User: The target is a DUF5329 family protein from Spartinivicinus.

Target sequence: MFNLVNKLLLMTTLFSLTIPTFSNSQADIANNESRAWGSEQQEEVAHLLEFVRNSACTMMRNGASHNSLEAAQHILNKYDYFKEDIQTTERFIQLAASRSTLTGKDYQVQCNNQPSVTSRDWLMTELQNFRSNQYQY

Starting nanobody, numbered sequentially: DVQLQASGGGSVQAGGSLRLSCVASQNISSFFTMGWYRQVPGSQRERVALINILGTSYAGSVEGRFTISRDNAKNSIYLQMNNLKPEDSAVYYCRASHGGIYWGQGTQVTVSS

Predicted starting complex, target first:
Amino acid sequence: MFNLVNKLLLMTTLFSLTIPTFSNSQADIANNESRAWGSEQQEEVAHLLEFVRNSACTMMRNGASHNSLEAAQHILNKYDYFKEDIQTTERFIQLAASRSTLTGKDYQVQCNNQPSVTSRDWLMTELQNFRSNQYQY
Amino acid sequence: DVQLQASGGGSVQAGGSLRLSCVASQNISSFFTMGWYRQVPGSQRERVALINILGTSYAGSVEGRFTISRDNAKNSIYLQMNNLKPEDSAVYYCRASHGGIYWGQGTQVTVSS
């Protein structure tokens, strides 16, 4: 189920993001198995959930502090709620892990001796790290 | 570090079945991405099937014929391979993604016409 006013805006943004510069048809996208939602995105999302769960970090949601286990479970619950609208790992981060559905406020993450960052930026960085390591071996 | 041992390969006639097993050296959780890959000589390893907290996925060439499963109590995953075809002949590798990427030693599957 769609969940918010942001869903309407996200639908518009998604059309803009998914079509912009590809030279050809959606057939090229469908023929690129590594770019479609499938096992690669499934592995990336599971990695991000494990990364959150095993972190020594605190997530701030709507002014309340949550430990890494609670944060991972919350994100997993939001994934289950939005999964039919999640076609990419980036959409997973956006819909399940970036901001409160209720208030629209961005989640903040505090890890040990580092400055607070948004959950969105934190997970996008980890996604890049993960992708950089996938071609090894 | 996670050590993985794959077994269950062998030779079968086309249309036959085999079941592969992979045992991990430590407790696995549903968050670990576990999977099966295969390789023929001269080619890169091809992803066959994955399982993790989000469910299962399969390469298109094996969907409907192969089933991956997990038994956390035995620290194991399995690949049930039905309706095998000669093009399924390969060395099959178990893989785990947990903080890093870990591979088992391969097990040979040979499907004759």
């Amino acid at each position: 189920m769609f969940n918010l006013v942001n869903k309407l805006l996200l639908m518009t943004t998604l059309f803009s993001l998914t079509i912009p510069t590809f030279s050809n048809s959606q057939a090229d996208i469908a023929n690129n198995e590594s770019r479609a939602w499938g096992s690669e995105q499934q592995e990336e999302v599971a990695h991000l959930l494990e990364f959150v769960r095993n972190s020594a970090c605190t997530m701030m949601r709507n002014g309340a502090s949550h430990n890494s286990l609670e944060a991972a479970q919350h994100i997993l619950n939001k994934y289950d709620y939005f999964k039919e609208d999640i076609q990419t790992t980036e959409r997973f981060i956006q819909l399940a892990a970036s901001r409160s559905t209720l208030t629209g406020k961005d989640y903040q993450v505090q890890c040990n001796n580092q400055p607070s960052v948004t959950s969105r930026d934190w997970l996008m960085t980890e996604l890049q790290n993960f992708r950089s390591n996938q071609y090894q071996y | 570090d996670v050590q993985l041992q794959a077994s269950g390969g062998g030779s079968v006639q086309a249309g036959g079945s085999l079941r592969l097993s992979c045992v991990a050296s430590q407790n696995i959780s549903s968050f670990f991405t576990m999977g099966w890959y295969r390789q023929v000589p001269g080619s890169q390893r091809e992803r066959v099937a994955l399982i993790n907290i989000l469910g299962t996925s399969y390469a298109g060439s094996v969907e409907g014929r192969f089933t991956i499963s997990r038994d956390n109590a035995k620290n194991s995953i399995y690949l049930q391979m039905n309706n095998l075809k000669p093009e399924d002949s390969a060395v099959y590798y178990c893989r785990a993604s947990h903080g890093g990427i870990y591979w088992g030693q391969g097990t040979q599957v040979t499907v004759s016409s």

Model: All structures and binding effects here are computed estimates, untested by experiment.

User: What do Phe31Leu in the binder's CDR1 and Arg95Lys in CDR3 do?

Model: Predicted affinity decreases sharply. Phe31 lies against target Leu49, Glu50 and Arg53, whereas leucine reaches only Arg53. Lys95 preserves the salt bridge to target Glu43. The lost aromatic surface may matter, but neither substitution is tested alone.

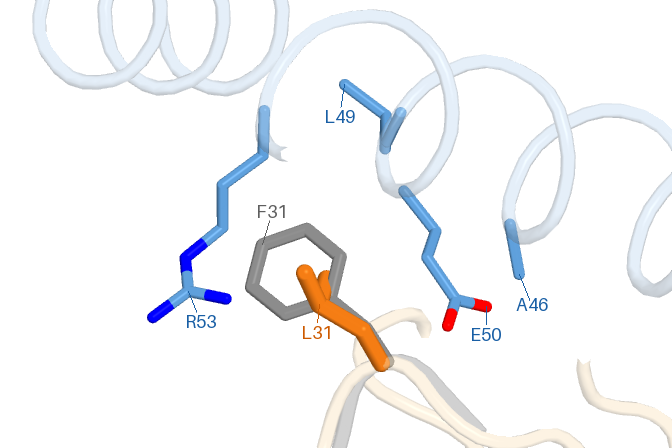
Phe31Leu near target Leu49, Glu50 and Arg53, with the old side chain gray, the new one orange and target residues blue. These views use one predicted model apiece and draw its polar contacts as dashes; the discussion ignores those that don't recur across predictions.

User: What about Phe32Ser, Ser97Arg and Gly100Arg?

Model: This is a better predicted binder and becomes the baseline. Phe32 only grazes target Glu50, while serine sits against His47. In CDR3, Arg97 turns a hydrogen bond with target Glu43 into a salt bridge and touches Phe130, and Arg100 gains contact with Tyr137. The binder repositions, bringing its Ile53 onto target Ala46 and Leu49 as Phe31 disengages. Charge pairing plausibly helps, though the credit belongs to the set.

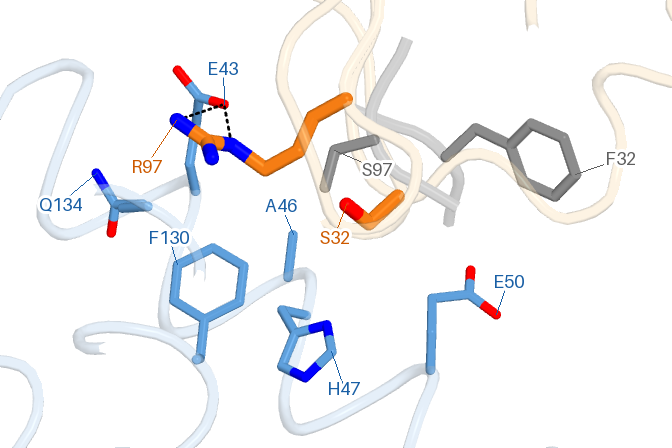
Ser97Arg and Phe32Ser with target Glu43, His47, Glu50 and Phe130.

User: And Leu54Asp in CDR2?

Model: It is a much poorer predicted binder, with no reliable placement on the target. Leu54 nestles among target Gln42, Val45 and Tyr79. This largely nonpolar patch probably cannot compensate a carboxylate for losing its surrounding water.

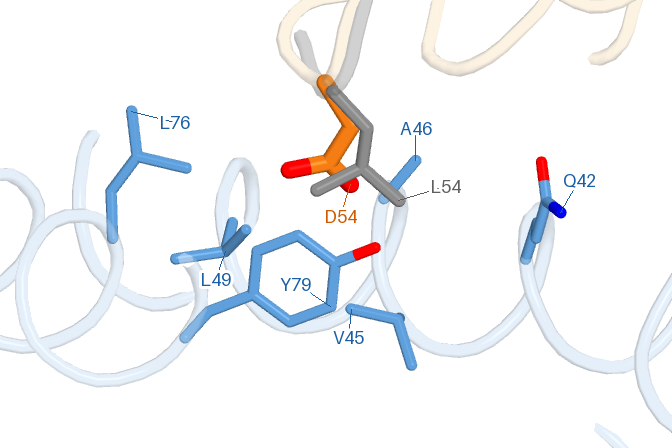
Leu54Asp, overlaid on the baseline pose, near target Gln42, Val45 and Tyr79.

User: Suppose Leu54Asp comes with Ser57His and Arg100Tyr?

Model: Predicted affinity again decreases steeply, and the binding position is uncertain. In the baseline, Ser57 brushes target Gln42 and Arg100 meets Tyr137. Asp54 alone is already damaging, so this says little about its companions.

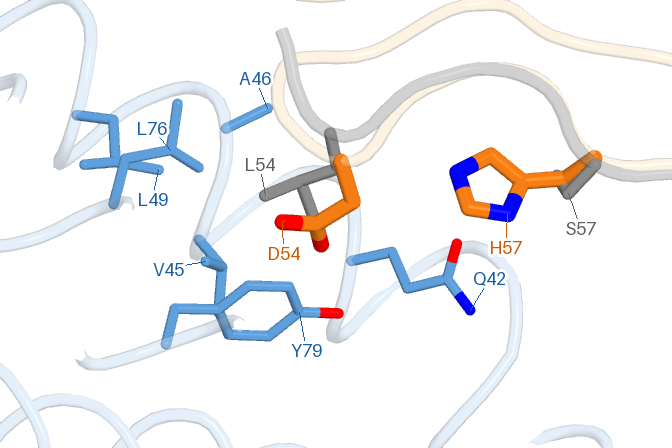
Leu54Asp and Ser57His, overlaid on the baseline pose, near target Gln42, Val45 and Tyr79.

User: How does Ser32Thr fare?

Model: The result is a poorer predicted binder. Residue 32 trades target His47 for Glu50, and the binder moves, letting its Ser57 hydrogen-bond to Gln42. Threonine's branched side chain may fit awkwardly against this helix.

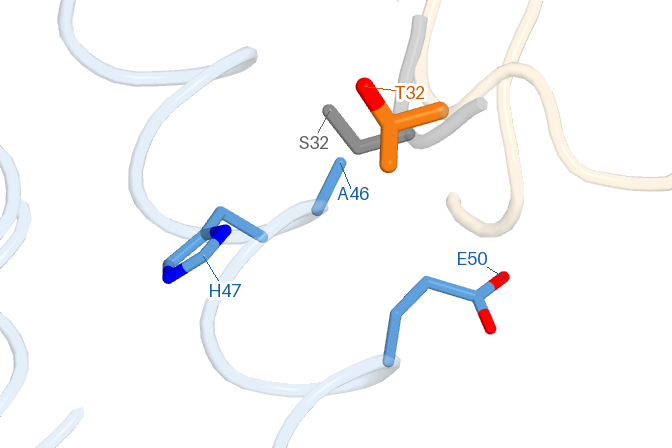
Ser32Thr beside target Ala46, His47 and Glu50.

User: What does Ser29Leu do in CDR1?

Model: Predicted affinity is essentially unchanged, so the baseline stays. Neither side chain makes lasting contact with the target. A salt bridge appears between binder Arg97 and target Glu40, without evident benefit.

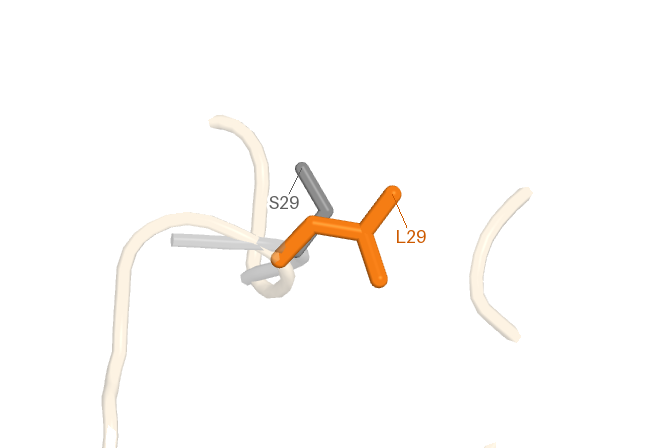
Ser29Leu, with no target residue close enough to draw.

User: And Arg97Trp?

Model: Predicted affinity decreases greatly. Tryptophan hydrogen-bonds to target His47 and touches Phe130 and Asn133, but gives up the Glu43 salt bridge. The binder settles differently, and its Ser32 leaves His47. Although new contacts form, they apparently cannot replace a positive charge beside the glutamate.

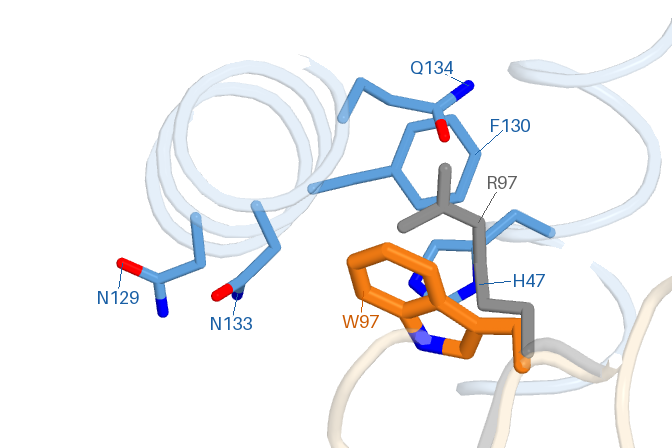
Arg97Trp, with the baseline overlaid on the new pose, near target His47, Phe130 and Asn133.

User: What happens with Leu54Phe?

Model: It makes a far poorer predicted binder, with no dependable docking arrangement. Phenylalanine is hydrophobic too, so the space leucine fills among target Gln42, Val45 and Tyr79 seems selective for shape as well.

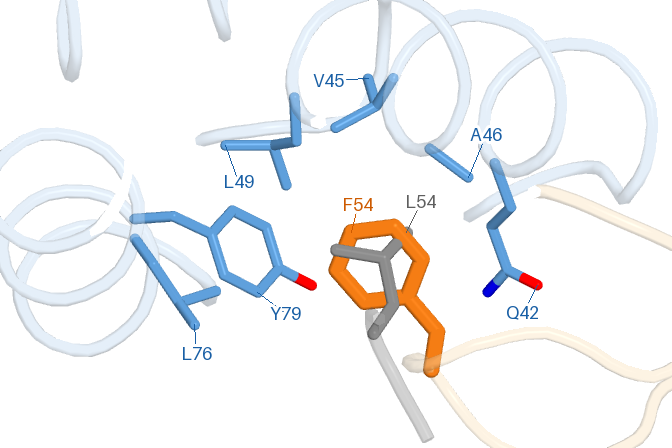
Leu54Phe among target Gln42, Val45 and Tyr79.

User: How about Arg100Lys?

Model: Predicted affinity holds about level, and the baseline keeps arginine. Lysine retains the charge but loses contact with target Tyr137, suggesting that this contact contributes little.

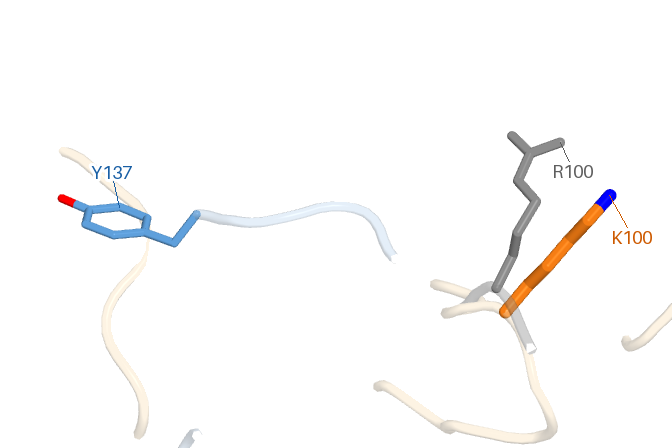
Arg100Lys near target Tyr137.

User: What if Ser32Phe is paired with Arg100Asn?

Model: Together they decrease predicted affinity. The restored Phe32 touches target Glu50 as well as His47, while Asn100 leaves Tyr137 and only skims Tyr135. The binder also shifts. Either bulk at 32 or lost charge at 100 could be responsible.

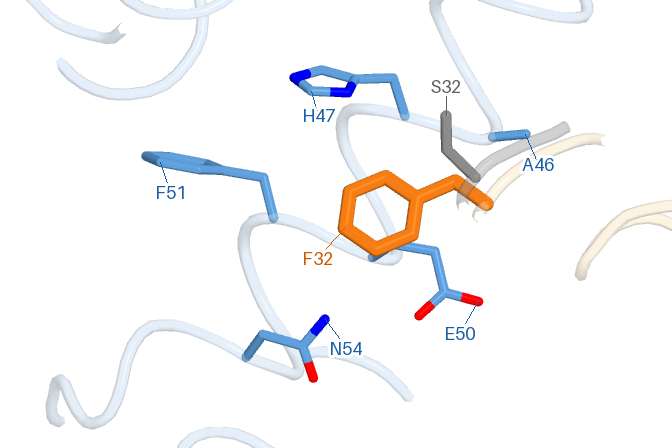
Ser32Phe near target His47, Glu50 and Phe51.

User: And Thr33Arg with Leu54Arg?

Model: That variant is a much poorer predicted binder, and its position on the target is unresolved. Thr33 in CDR1 normally rests against target Glu43. An arginine there might crowd the interface, while Arg54 would bring a long, charged side chain to the Val45 and Tyr79 patch. Their effects cannot be separated.

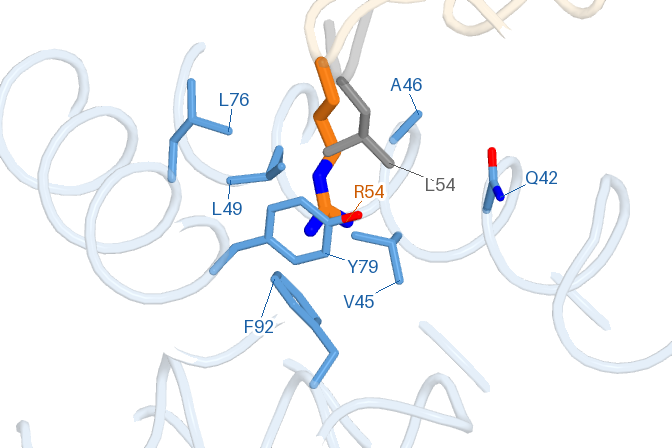
Leu54Arg, overlaid on the baseline pose, near target Gln42, Val45 and Tyr79.

User: What does Gly99Arg do in CDR3?

Model: Predicted affinity increases, making this the new baseline. Glycine has no stable contact, whereas arginine forms a salt bridge with target Glu126 and lies along Phe130 and Asn133. As the binder adjusts, its Arg97 also pairs with Glu40. Arginine likely suits this spot because its long stem can cover an aromatic ring while its charged tip reaches a carboxylate.

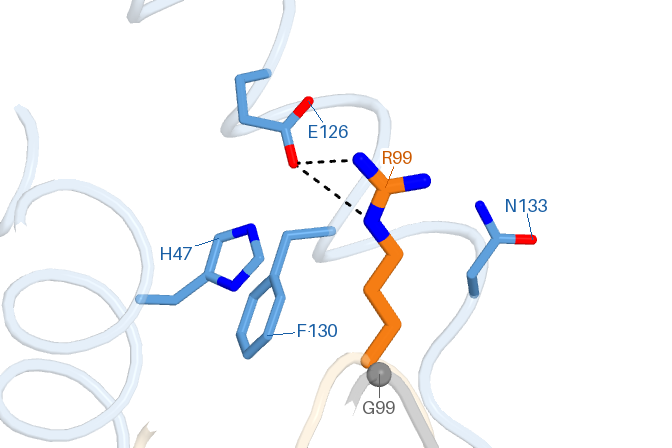
Gly99Arg with target Glu126, Phe130 and Asn133.

User: How does Asn52Gly in CDR2 turn out?

Model: There is a large decrease in predicted affinity, and no trustworthy binding geometry emerges. Asn52 sits against target Ala46. Glycine removes that side chain and may also loosen the loop carrying binder Ile53 and Leu54.

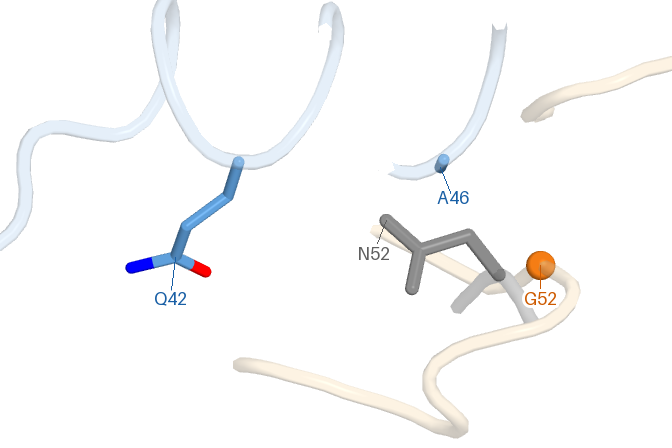
Asn52Gly near target Gln42 and Ala46.

User: What about Met34Leu in CDR1 with His98Asn in CDR3?

Model: The pair gives a better predicted binder and is carried forward as the baseline. Residue 34 makes no persistent target contact in either form, and Asn98, like histidine, only brushes target His47 and Phe130. The contacts do not explain the gain.

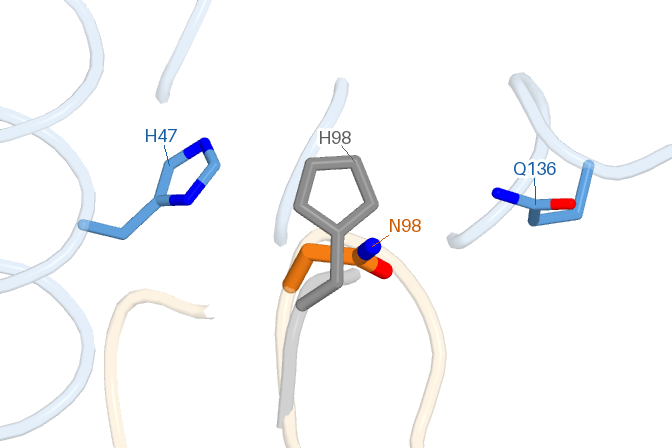
His98Asn near target His47 and Gln136.

User: And Ser32Leu, Ile53Tyr and Asn98Tyr together?

Model: Predicted affinity decreases substantially. Leu32 keeps serine's contacts with target His47 and Glu50, Tyr53 keeps isoleucine's with Ala46 and Leu49, and Tyr98 reaches Glu50. But the binder is displaced: its Asn52 leaves Ala46 to hydrogen-bond with Gln42, Leu54 loses Gln42, and Arg97 loses Glu40. The combined bulk may disturb the fit, with no single substitution clearly to blame.

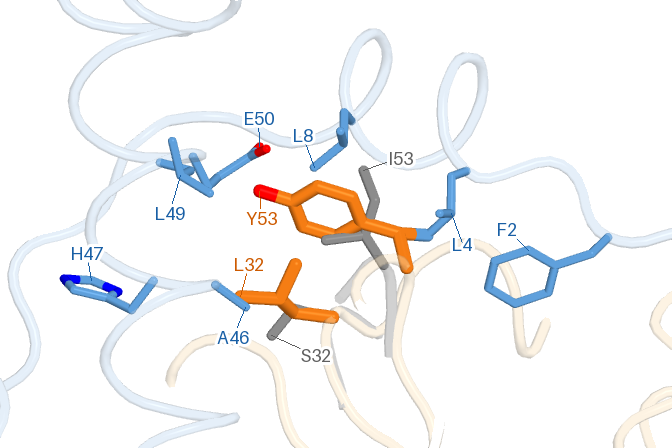
Ile53Tyr and Ser32Leu, with the baseline overlaid on the new pose, near target Ala46, His47, Leu49 and Glu50.

User: What does Leu54Val do?

Model: Valine makes it a poorer predicted binder. Leucine's close fit with target Gln42, Val45 and Tyr79 gives way to glancing contacts with Ala46, Leu49 and Tyr79, although binder Ile53 gains Glu50 and Arg53. Valine is probably too short to fill the space.

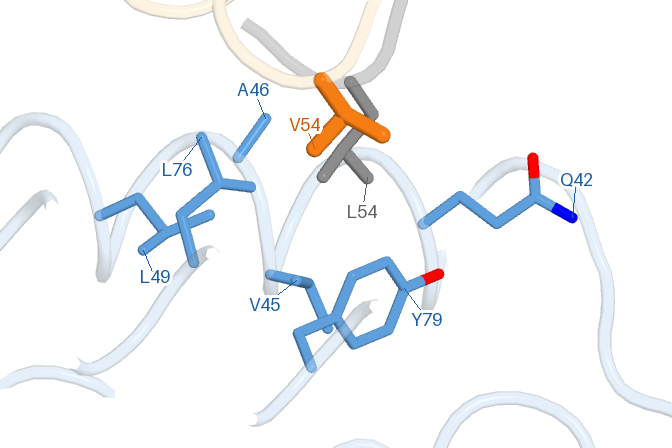
Leu54Val near target Val45, Ala46, Leu49 and Tyr79.

User: And Arg95Asn?

Model: Predicted affinity decreases by a wide margin. Short, neutral asparagine loses the salt bridge to target Glu43 and finds no replacement. The binder moves and its Arg97 separates from Glu40, suggesting that Arg95 helps hold CDR3 in place.

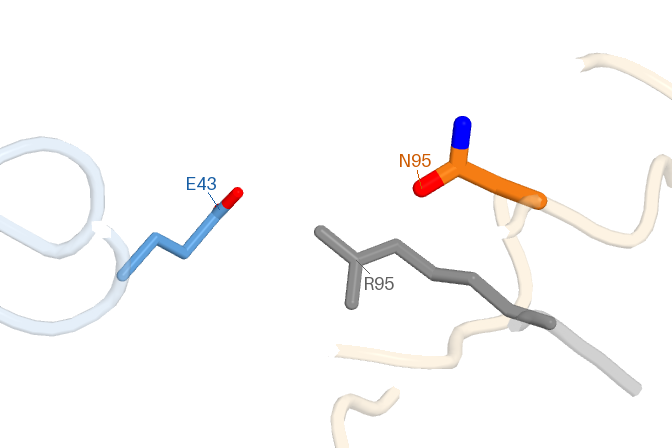
Arg95Asn near target Glu43.

User: Which design is best overall, and what does this target want from a binder?

Model: The baseline carrying Phe32Ser, Met34Leu, Ser97Arg, His98Asn, Gly99Arg and Gly100Arg is a far better predicted binder than the start, with a confidently modeled interface.

Final sequence: DVQLQASGGGSVQAGGSLRLSCVASQNISSFSTLGWYRQVPGSQRERVALINILGTSYAGSVEGRFTISRDNAKNSIYLQMNNLKPEDSAVYYCRARNRRIYWGQGTQVTVSS

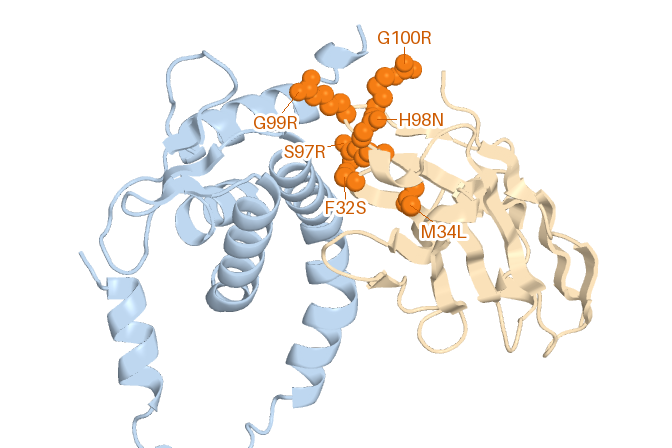
The final complex, with the target pale blue, the binder pale orange and substituted side chains as orange spheres.

The predictions favor long, positive side chains in CDR3 facing the target's glutamates: Arg95 at Glu43, Arg97 at Glu40 and Glu43, and Arg99 at Glu126, with the latter two arginines also against Phe130. Binder position 100, which ends up beside target Gln136, appears less demanding, tolerating lysine when tried.

In CDR2, they favor leucine at 54 to fit among target Gln42, Val45 and Tyr79, supported by Asn52 against Ala46 and Ile53 against Ala46 and Leu49. In CDR1, a small serine at 32 appears to suit target His47 and Glu50, while Thr33 rests on Glu43.

They disfavor making binder residue 54 charged, aromatic or shorter, placing glycine at 52, enlarging 32, or giving up the positive charge at 95 or 97, even in exchange for new contacts.